Engineer: The target is a DUF1631 domain-containing protein from Xanthomonadaceae.

Target sequence: MMTAPSPMGSPGRDPAQLQRAHDVALPAFGQAFAAVLARFDDVLFDRAGTAGASQLLFLDGMRELRRRRGDIAAAFNAHLERAWAALVLGLPLSAEATLSGQAEDGLSLVPEQVLESRLAVRNFASVMLRDFKPVLGRLDRRLGFIAGGLDLDADLDPVSPEHLGAAIHEGFADCELAPEVRLALIKLCERDLHAVIGKIYEKLDEHLVAAGVMPQMGASRRPAPPAARAGPPGQCAGHPAGGTARAAHGRRPGCGR

Starting minibinder sequence: MARERRPGQTAEEELREAFFEMLLLMRERGIIPAATTDEEIAEHAERLLAEWRRYVRATGRRR

Modelled complex:
Amino acid sequence: MMTAPSPMGSPGRDPAQLQRAHDVALPAFGQAFAAVLARFDDVLFDRAGTAGASQLLFLDGMRELRRRRGDIAAAFNAHLERAWAALVLGLPLSAEATLSGQAEDGLSLVPEQVLESRLAVRNFASVMLRDFKPVLGRLDRRLGFIAGGLDLDADLDPVSPEHLGAAIHEGFADCELAPEVRLALIKLCERDLHAVIGKIYEKLDEHLVAAGVMPQMGASRRPAPPAARAGPPGQCAGHPAGGTARAAHGRRPGCGR
Amino acid sequence: MARERRPGQTAEEELREAFFEMLLLMRERGIIPAATTDEEIAEHAERLLAEWRRYVRATGRRR
């Protein structure tokens, strides 16, 4: 059979790995968001039952959401797809620039509900960045590596909580929702997406490791016994590990490892 | 989207019906007492619509 040579001259960029990473993460985020959208009726009905003077706002919000559910899911997915496509092109989008919604030179009045939505999704992102910091650091490096050696951070990584927050913001952007209702929906997203987002991040990271993308990163190991070896000629046992693998024959010191 | 309520039928008439149907569902789910009559629900829907008119006037919300 013919060998298919690796692309010469572009050793960091791997379109096939980018496509596989996309297929692990983006459909999963879309499905998770759609599942949360499907639960909005029950939550808003419960809030309307106890909302007192705000009951009107929650019932109107339910009507708006029923009408727009497909558009909301589509806009969420479209944002993530745009951010991913930009990564593939080597020009990752800024989540903050997207969230600010700025046209090139046009300044327009920012409606109050847009400002409140921006604040709420920034809080969403802040919570997730705090809670998933280790895996997000690894994902930034791994995705940056296969994208051509890019230096990604939470603003530029398409799967970051900042981009997920921007996608949520874009999902509701064309909805006419009272601020109290919009805030309640974003807080529901934060609550109900938290665990599933973490699982998607770990699964994506595991996929990238299994695919050979930077499979060994510094720093994530559990502390080893103090007898770390500093072998004379620089022979650190931490590795040949390759060689004898983890010693492993027998047990795994945790890790020894 | 089912909104060919163009001529003659107003957004308010659609909204009144939507509020009524939502309140019926709340009764069915136990959020409103089961003893609430359809007439009481219709009166509540009219109060919600009156509140809607004030809300729209105060904020410029459309629809």

Analyst: All structures and binding effects here are model predictions, so experiments might show something different.

Engineer: Does mutating the binder's methionine 26 to phenylalanine damage the interface?

Analyst: Yes, predicted binding suffers. Met26, in the binder's first helix, rests against the target's Phe45 and Ala48. A rigid ring may fit there less easily than a flexible chain, but this candidate has no reliable pose to confirm that. The starting design remains the current lead.

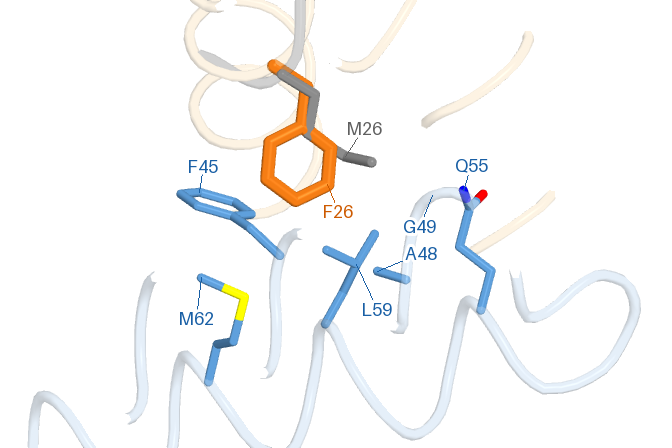
Methionine 26 to phenylalanine, overlaid on the earlier pose near target Phe45, Ala48 and Leu59, with the old side chain gray, the new one orange and target residues blue. Only one of the repeated predictions is pictured each time, with dashes for its possible hydrogen bonds; the discussion ignores those that don't recur across predictions.

Engineer: Up, down or flat: how does glutamate 51 to phenylalanine affect binding?

Analyst: Down sharply, in the prediction. Glu51, in the binder's second helix, only grazes the target's Leu56, and the mutant cannot be placed with confidence. So faint a contact doesn't explain so large a loss.

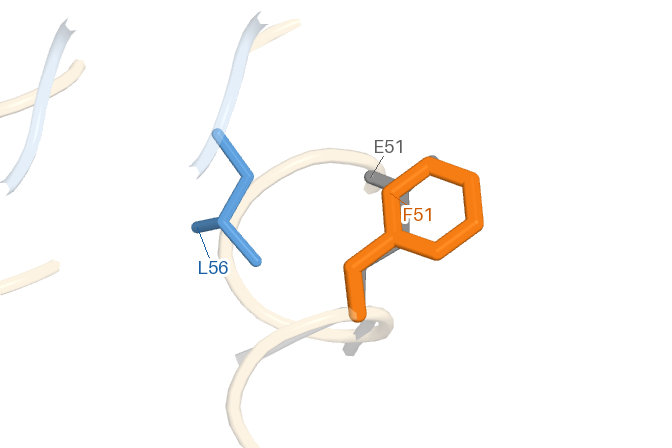
Glutamate 51 to phenylalanine, overlaid on the earlier pose beside target Leu56.

Engineer: With histidine 44 to threonine, does the binder become less sticky?

Analyst: Yes, it is predicted to be less sticky. His44, in the binder's second helix, hydrogen bonds to the target's Gln55. Threonine is shorter and branches close to the backbone, which helices tend to dislike, but without a dependable pose the cause stays open.

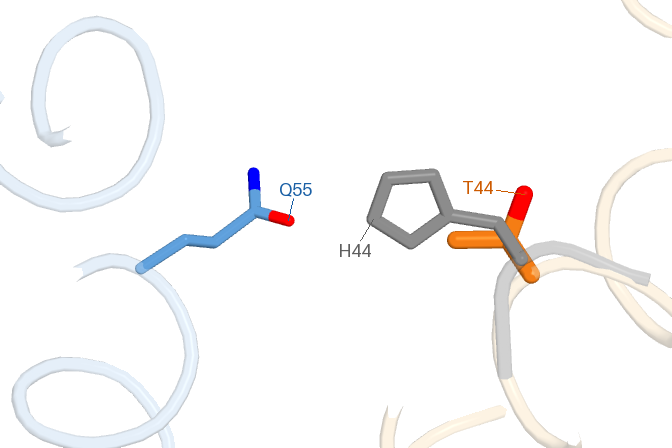
Histidine 44 to threonine, beside target Gln55.

Engineer: Would tyrosine 55 to aspartate harm the interface?

Analyst: Yes, binding is expected to suffer badly. Tyr55, in the binder's second helix, lies against the target's Leu57. No trustworthy pose emerges with aspartate, whose short, charged side chain is presumably a poor substitute for a ring covering a leucine.

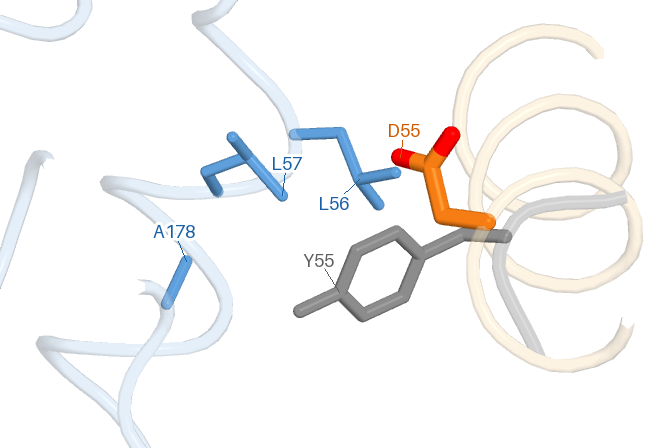
Tyrosine 55 to aspartate, overlaid on the earlier pose near target Leu56, Leu57 and Ala178.

Engineer: Is binding up, down or flat with isoleucine 31 to tyrosine?

Analyst: Up, by a large predicted margin. Ile31, in the loop between the binder's helices, touches only the target's Phe45. Tyrosine keeps that contact, extends across target Asp46, Gly49 and Thr50, and hydrogen bonds to Asp46. The binder's Met26 also picks up target Gly49 and Leu59. A broad ring with a polar tip seems to suit this partly oily, partly polar patch. This candidate becomes the current lead.

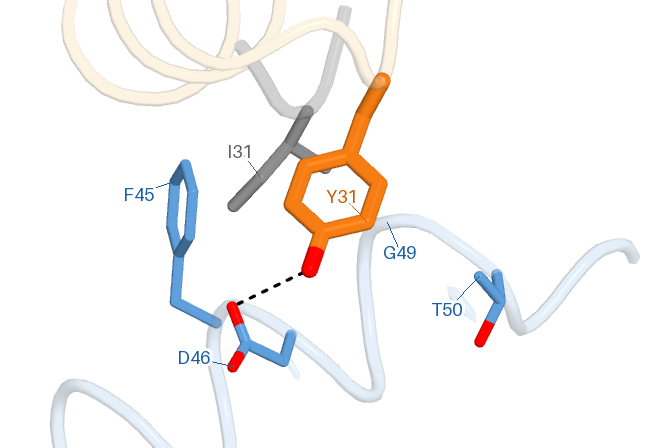
Isoleucine 31 to tyrosine, with target Phe45, Asp46, Gly49 and Thr50.

Engineer: Does arginine 61 to histidine make the binder less sticky?

Analyst: Yes, far less sticky, as modelled. Arg61, in the binder's tail, forms salt bridges with the target's Asp60, Glu64 and Glu176 and hydrogen bonds to the Glu176 backbone, though it also sits near the positive target Arg63. The histidine candidate's placement is uncertain. Being shorter and mostly neutral, histidine probably cannot serve that acidic cluster.

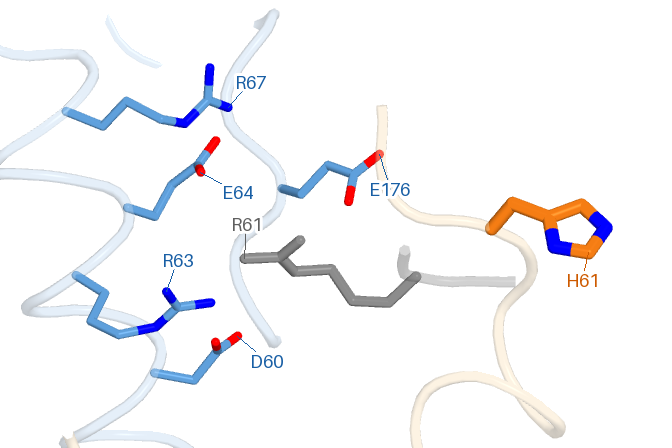
Arginine 61 to histidine, with target Asp60, Arg63, Glu64 and Glu176.

Engineer: Can you tell me whether leucine 25 to valine damages the interface?

Analyst: Yes, computed binding suffers heavily. Leu25, in the binder's first helix, leans on the target's Phe45. Valine is also hydrophobic, but it may be too short to reach the ring, and it favors helices less. There is no firm pose to check either idea against.

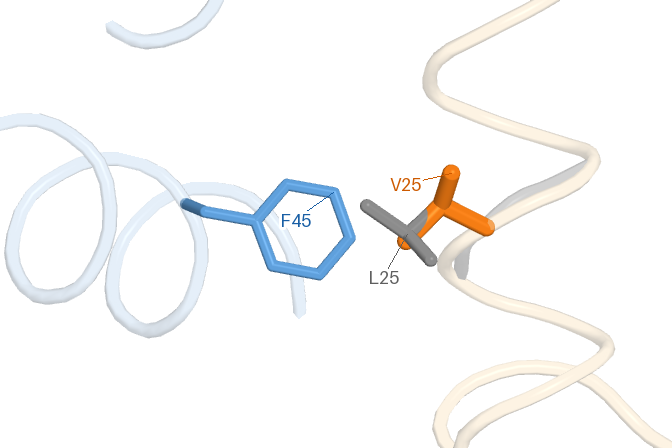
Leucine 25 to valine, overlaid on the earlier pose beside target Phe45.

Engineer: Up, down or flat for arginine 61 to tyrosine?

Analyst: Down, the prediction says. The tyrosine nestles against the target's Leu177 and Ala178 and hydrogen bonds to their backbones and that of Glu176, but the arginine's salt bridges vanish. Among other shifts, the binder's Tyr31 loses its hydrogen bond to target Asp46. The new contacts apparently don't make up for the missing positive charge, and the current lead keeps Arg61.

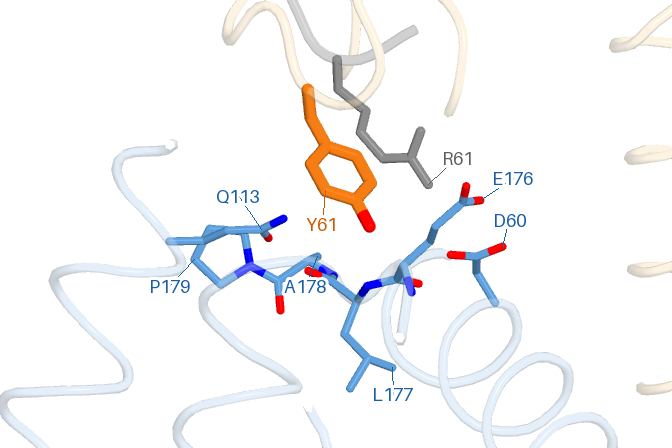
Arginine 61 to tyrosine, with the old binder overlaid on the new pose near target Asp60, Glu176, Leu177 and Ala178.

Engineer: With Tyr31 now in the binder, does methionine 26 to phenylalanine reduce stickiness?

Analyst: Yes, predicted stickiness falls steeply. In the current lead, Met26 fits among the target's Phe45, Ala48, Gly49 and Leu59. Phenylalanine again gives no convincing pose. Losing in both backgrounds suggests that hydrophobicity alone isn't enough here and that shape matters.

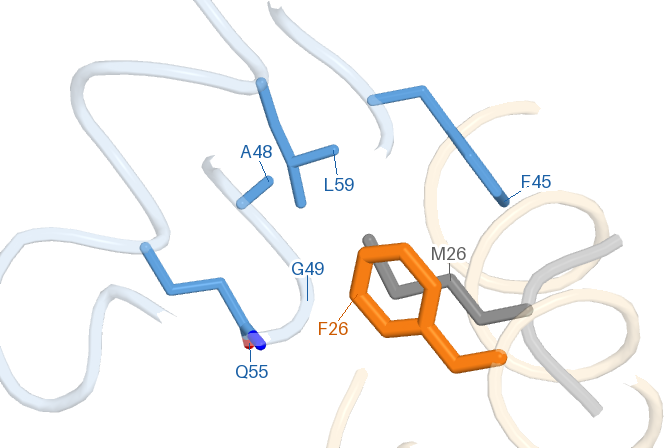
Methionine 26 to phenylalanine, among target Phe45, Ala48, Gly49 and Leu59.

Engineer: Does methionine 26 to isoleucine hurt the interface?

Analyst: Yes, modelled binding suffers greatly. Isoleucine is close to methionine in size, yet this candidate finds no well-defined position. Its branched, shorter chain plausibly cannot thread between the target's Phe45 and Leu59 as methionine does.

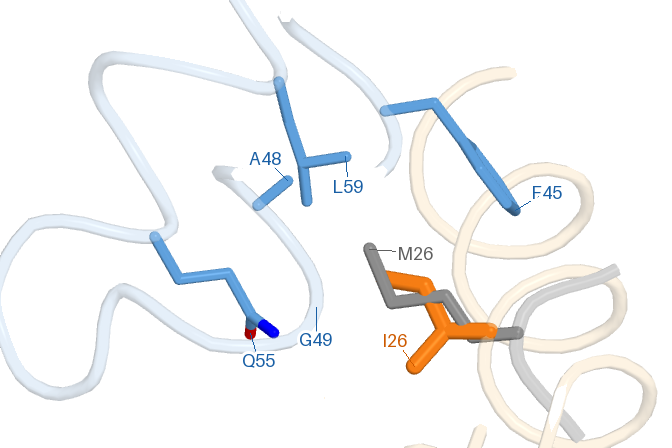
Methionine 26 to isoleucine, among target Phe45, Ala48, Gly49 and Leu59.

Engineer: Does leucine 15 to alanine send binding up or down, or leave it flat?

Analyst: Up, as computed. Leu15, in the binder's first helix, presses on the target's Arg63, which alanine hardly reaches. The binder's Met22 also leaves that arginine, while its Glu14 gains a salt bridge to it. Farther off, binder Trp52 hydrogen bonds to target Asp60, and binder Tyr55 to the backbone of target Ala178. Removing bulk may free the arginine to pair with a charged partner. The current lead now carries Ala15 and Tyr31.

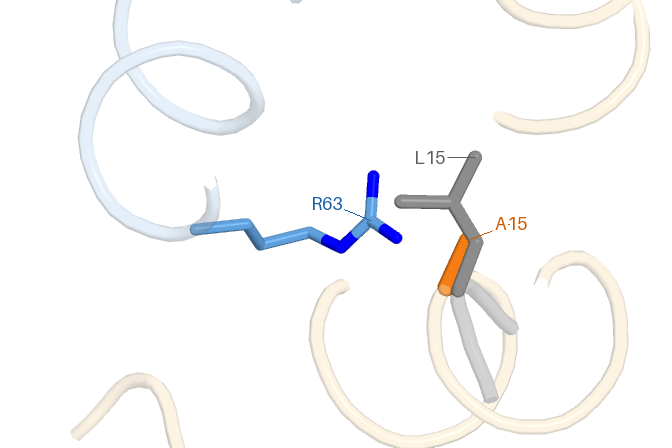
Leucine 15 to alanine, beside target Arg63.

Engineer: Is the binder less sticky with alanine 18 to isoleucine?

Analyst: No, it is predicted to be about equally sticky. Ala18, in the binder's first helix, touches the target's Arg63, and isoleucine does the same. Binder Met22 gains a contact with target Phe45, but the larger side chain finds no new partner of its own. The mutation isn't kept.

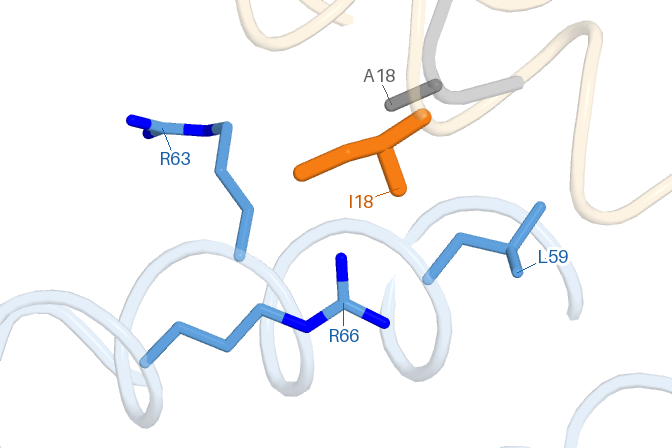
Alanine 18 to isoleucine, near target Leu59, Arg63 and Arg66.

Engineer: Would alanine 2 to glutamate damage the interface?

Analyst: No, binding is expected to hold about level. Position 2 lies in the binder's opening loop, where neither residue makes lasting contact with the target, so the added charge probably has little to act on. The current lead is unchanged.

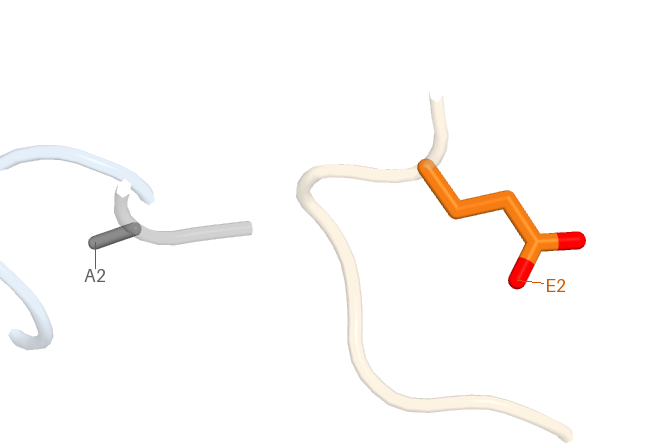
Alanine 2 to glutamate, with the old binder overlaid on the new pose and no target residue close enough to draw.

Engineer: Up, down or flat: what does alanine 18 to phenylalanine do to binding?

Analyst: Up, in the model. Where alanine meets only the target's Arg63, the ring also reaches Leu59, Met62 and Arg66. The binder's Met22 trades target Met62 for Phe45. Since isoleucine makes little difference here, the benefit seems to come from the ring's reach and flat face, which suit both hydrophobic residues and the long stems of arginines. Phe18 joins the current lead.

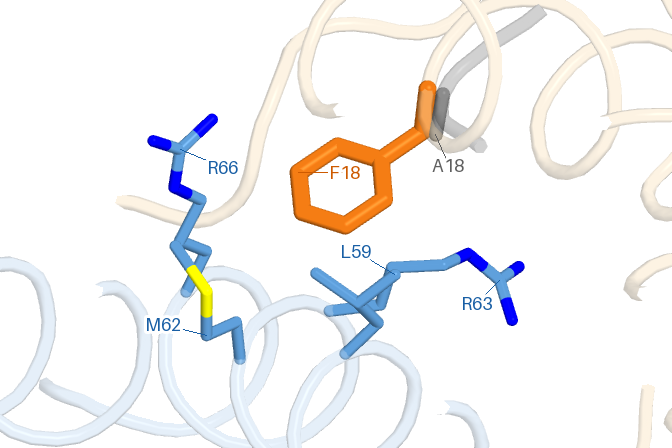
Alanine 18 to phenylalanine, with target Leu59, Met62, Arg63 and Arg66.

Engineer: With histidine 44 to serine, does the binder lose stickiness?

Analyst: No, predicted stickiness is about the same. The hydrogen bond to the target's Gln55 goes, and serine has no steady partner. Meanwhile, binder Met26 gains contact with Gln55, binder Tyr55 meets target Leu56, and binder Arg5 nears the like-charged target Arg67. That hydrogen bond looks dispensable here, so threonine's earlier loss may reflect its branching or the different background. The current lead retains His44.

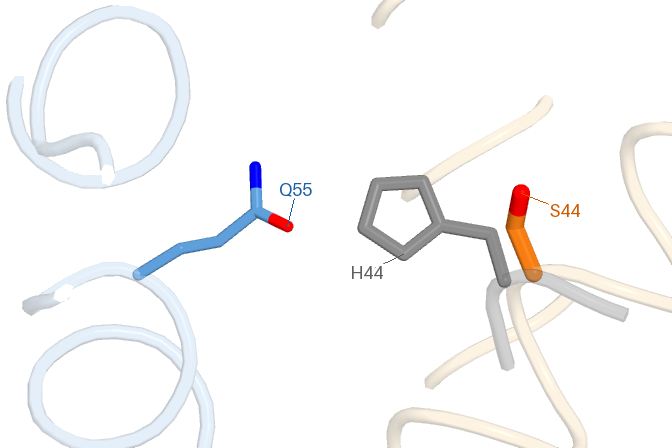
Histidine 44 to serine, beside target Gln55.

Engineer: Is methionine 26 to tyrosine damaging to the interface?

Analyst: Yes, predicted binding suffers severely. Tyrosine still touches the target's Phe45, Ala48 and Gly49, and adds hydrogen bonds to the Phe45 and Gly49 backbones, but it gives up Leu59. The binder's Tyr31 also stops resting on target Phe45 and Asp46, and binder Glu51 leaves target Leu56. The ring seems to disturb its neighbors, which fits a site suited to a slim, flexible chain. Met26 stays.

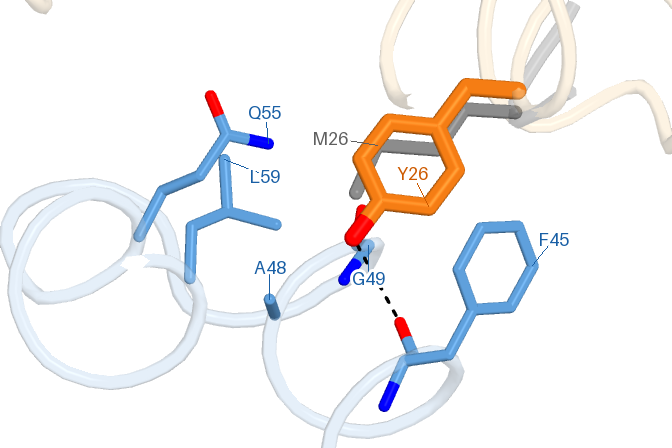
Methionine 26 to tyrosine, among target Phe45, Ala48, Gly49 and Leu59.

Engineer: Is it up, down or flat for phenylalanine 19 to arginine?

Analyst: Down a long way, as modelled. Phe19, in the binder's first helix, covers the target's Leu56 and Leu59. Arginine keeps Leu56 and forms a salt bridge with target Asp60, but the whole binder shifts. Despite new contacts with target Arg63 and Gln55, binder Phe18 loses Leu59, and binder Glu51 and Trp52 lose Leu56. The salt bridge appears to be a poor trade for that hydrophobic packing, and the mutation is dropped.

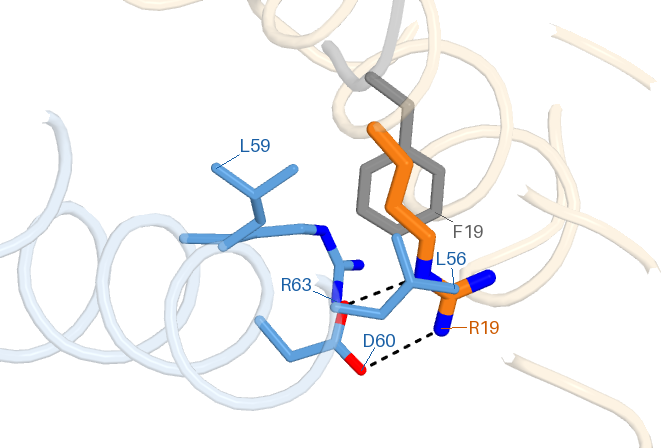
Phenylalanine 19 to arginine, with target Leu56, Leu59, Asp60 and Arg63.

Engineer: Which candidate ranks highest overall?

Analyst: The one combining isoleucine 31 to tyrosine, leucine 15 to alanine and alanine 18 to phenylalanine. Its predicted binding is far better than the starting design's, and its interface is modelled with confidence.

Final sequence: MARERRPGQTAEEEAREFFFEMLLLMRERGYIPAATTDEEIAEHAERLLAEWRRYVRATGRRR

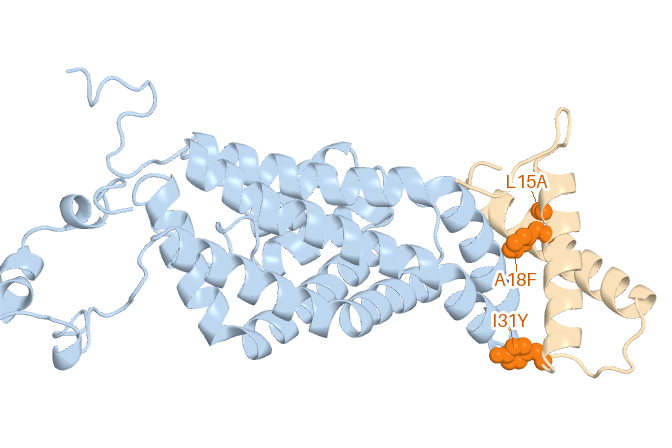
The whole final complex, with the target pale blue, the binder pale orange and the side chains that differ from the start as orange spheres.

Engineer: What does this target want from a binder?

Analyst: The predictions favor close hydrophobic cover of the target's helical surface around Phe45, Leu56 and Leu59. On the binder's first helix, that means aromatic rings at 18 and 19, methionine at 22, leucine's reach at 25 and an unbranched, flexible methionine at 26. Tyrosine at 31 extends the cover and hydrogen bonds to target Asp46. From the second helix, Leu48 and Trp52 meet target Leu56, and Tyr55 meets target Leu57. The roles of binder positions 22, 48 and 52 rest on contacts alone, since no candidate varies them.

Around that core, the predictions favor a positive arginine at binder position 61, facing target Asp60 and Glu176, and a small residue at 15, which seems to let binder Glu14 pair with target Arg63. The binder tolerates glutamate at 2 and serine at 44.

They disfavor rings or branching at 26, valine at 25, threonine at 44, phenylalanine in place of glutamate at 51, and losing the arginine at 61. They also weigh against swapping the rings at 19 and 55 for charged residues, and against gaining a hydrogen bond or salt bridge at the cost of packing on the target's hydrophobic patch.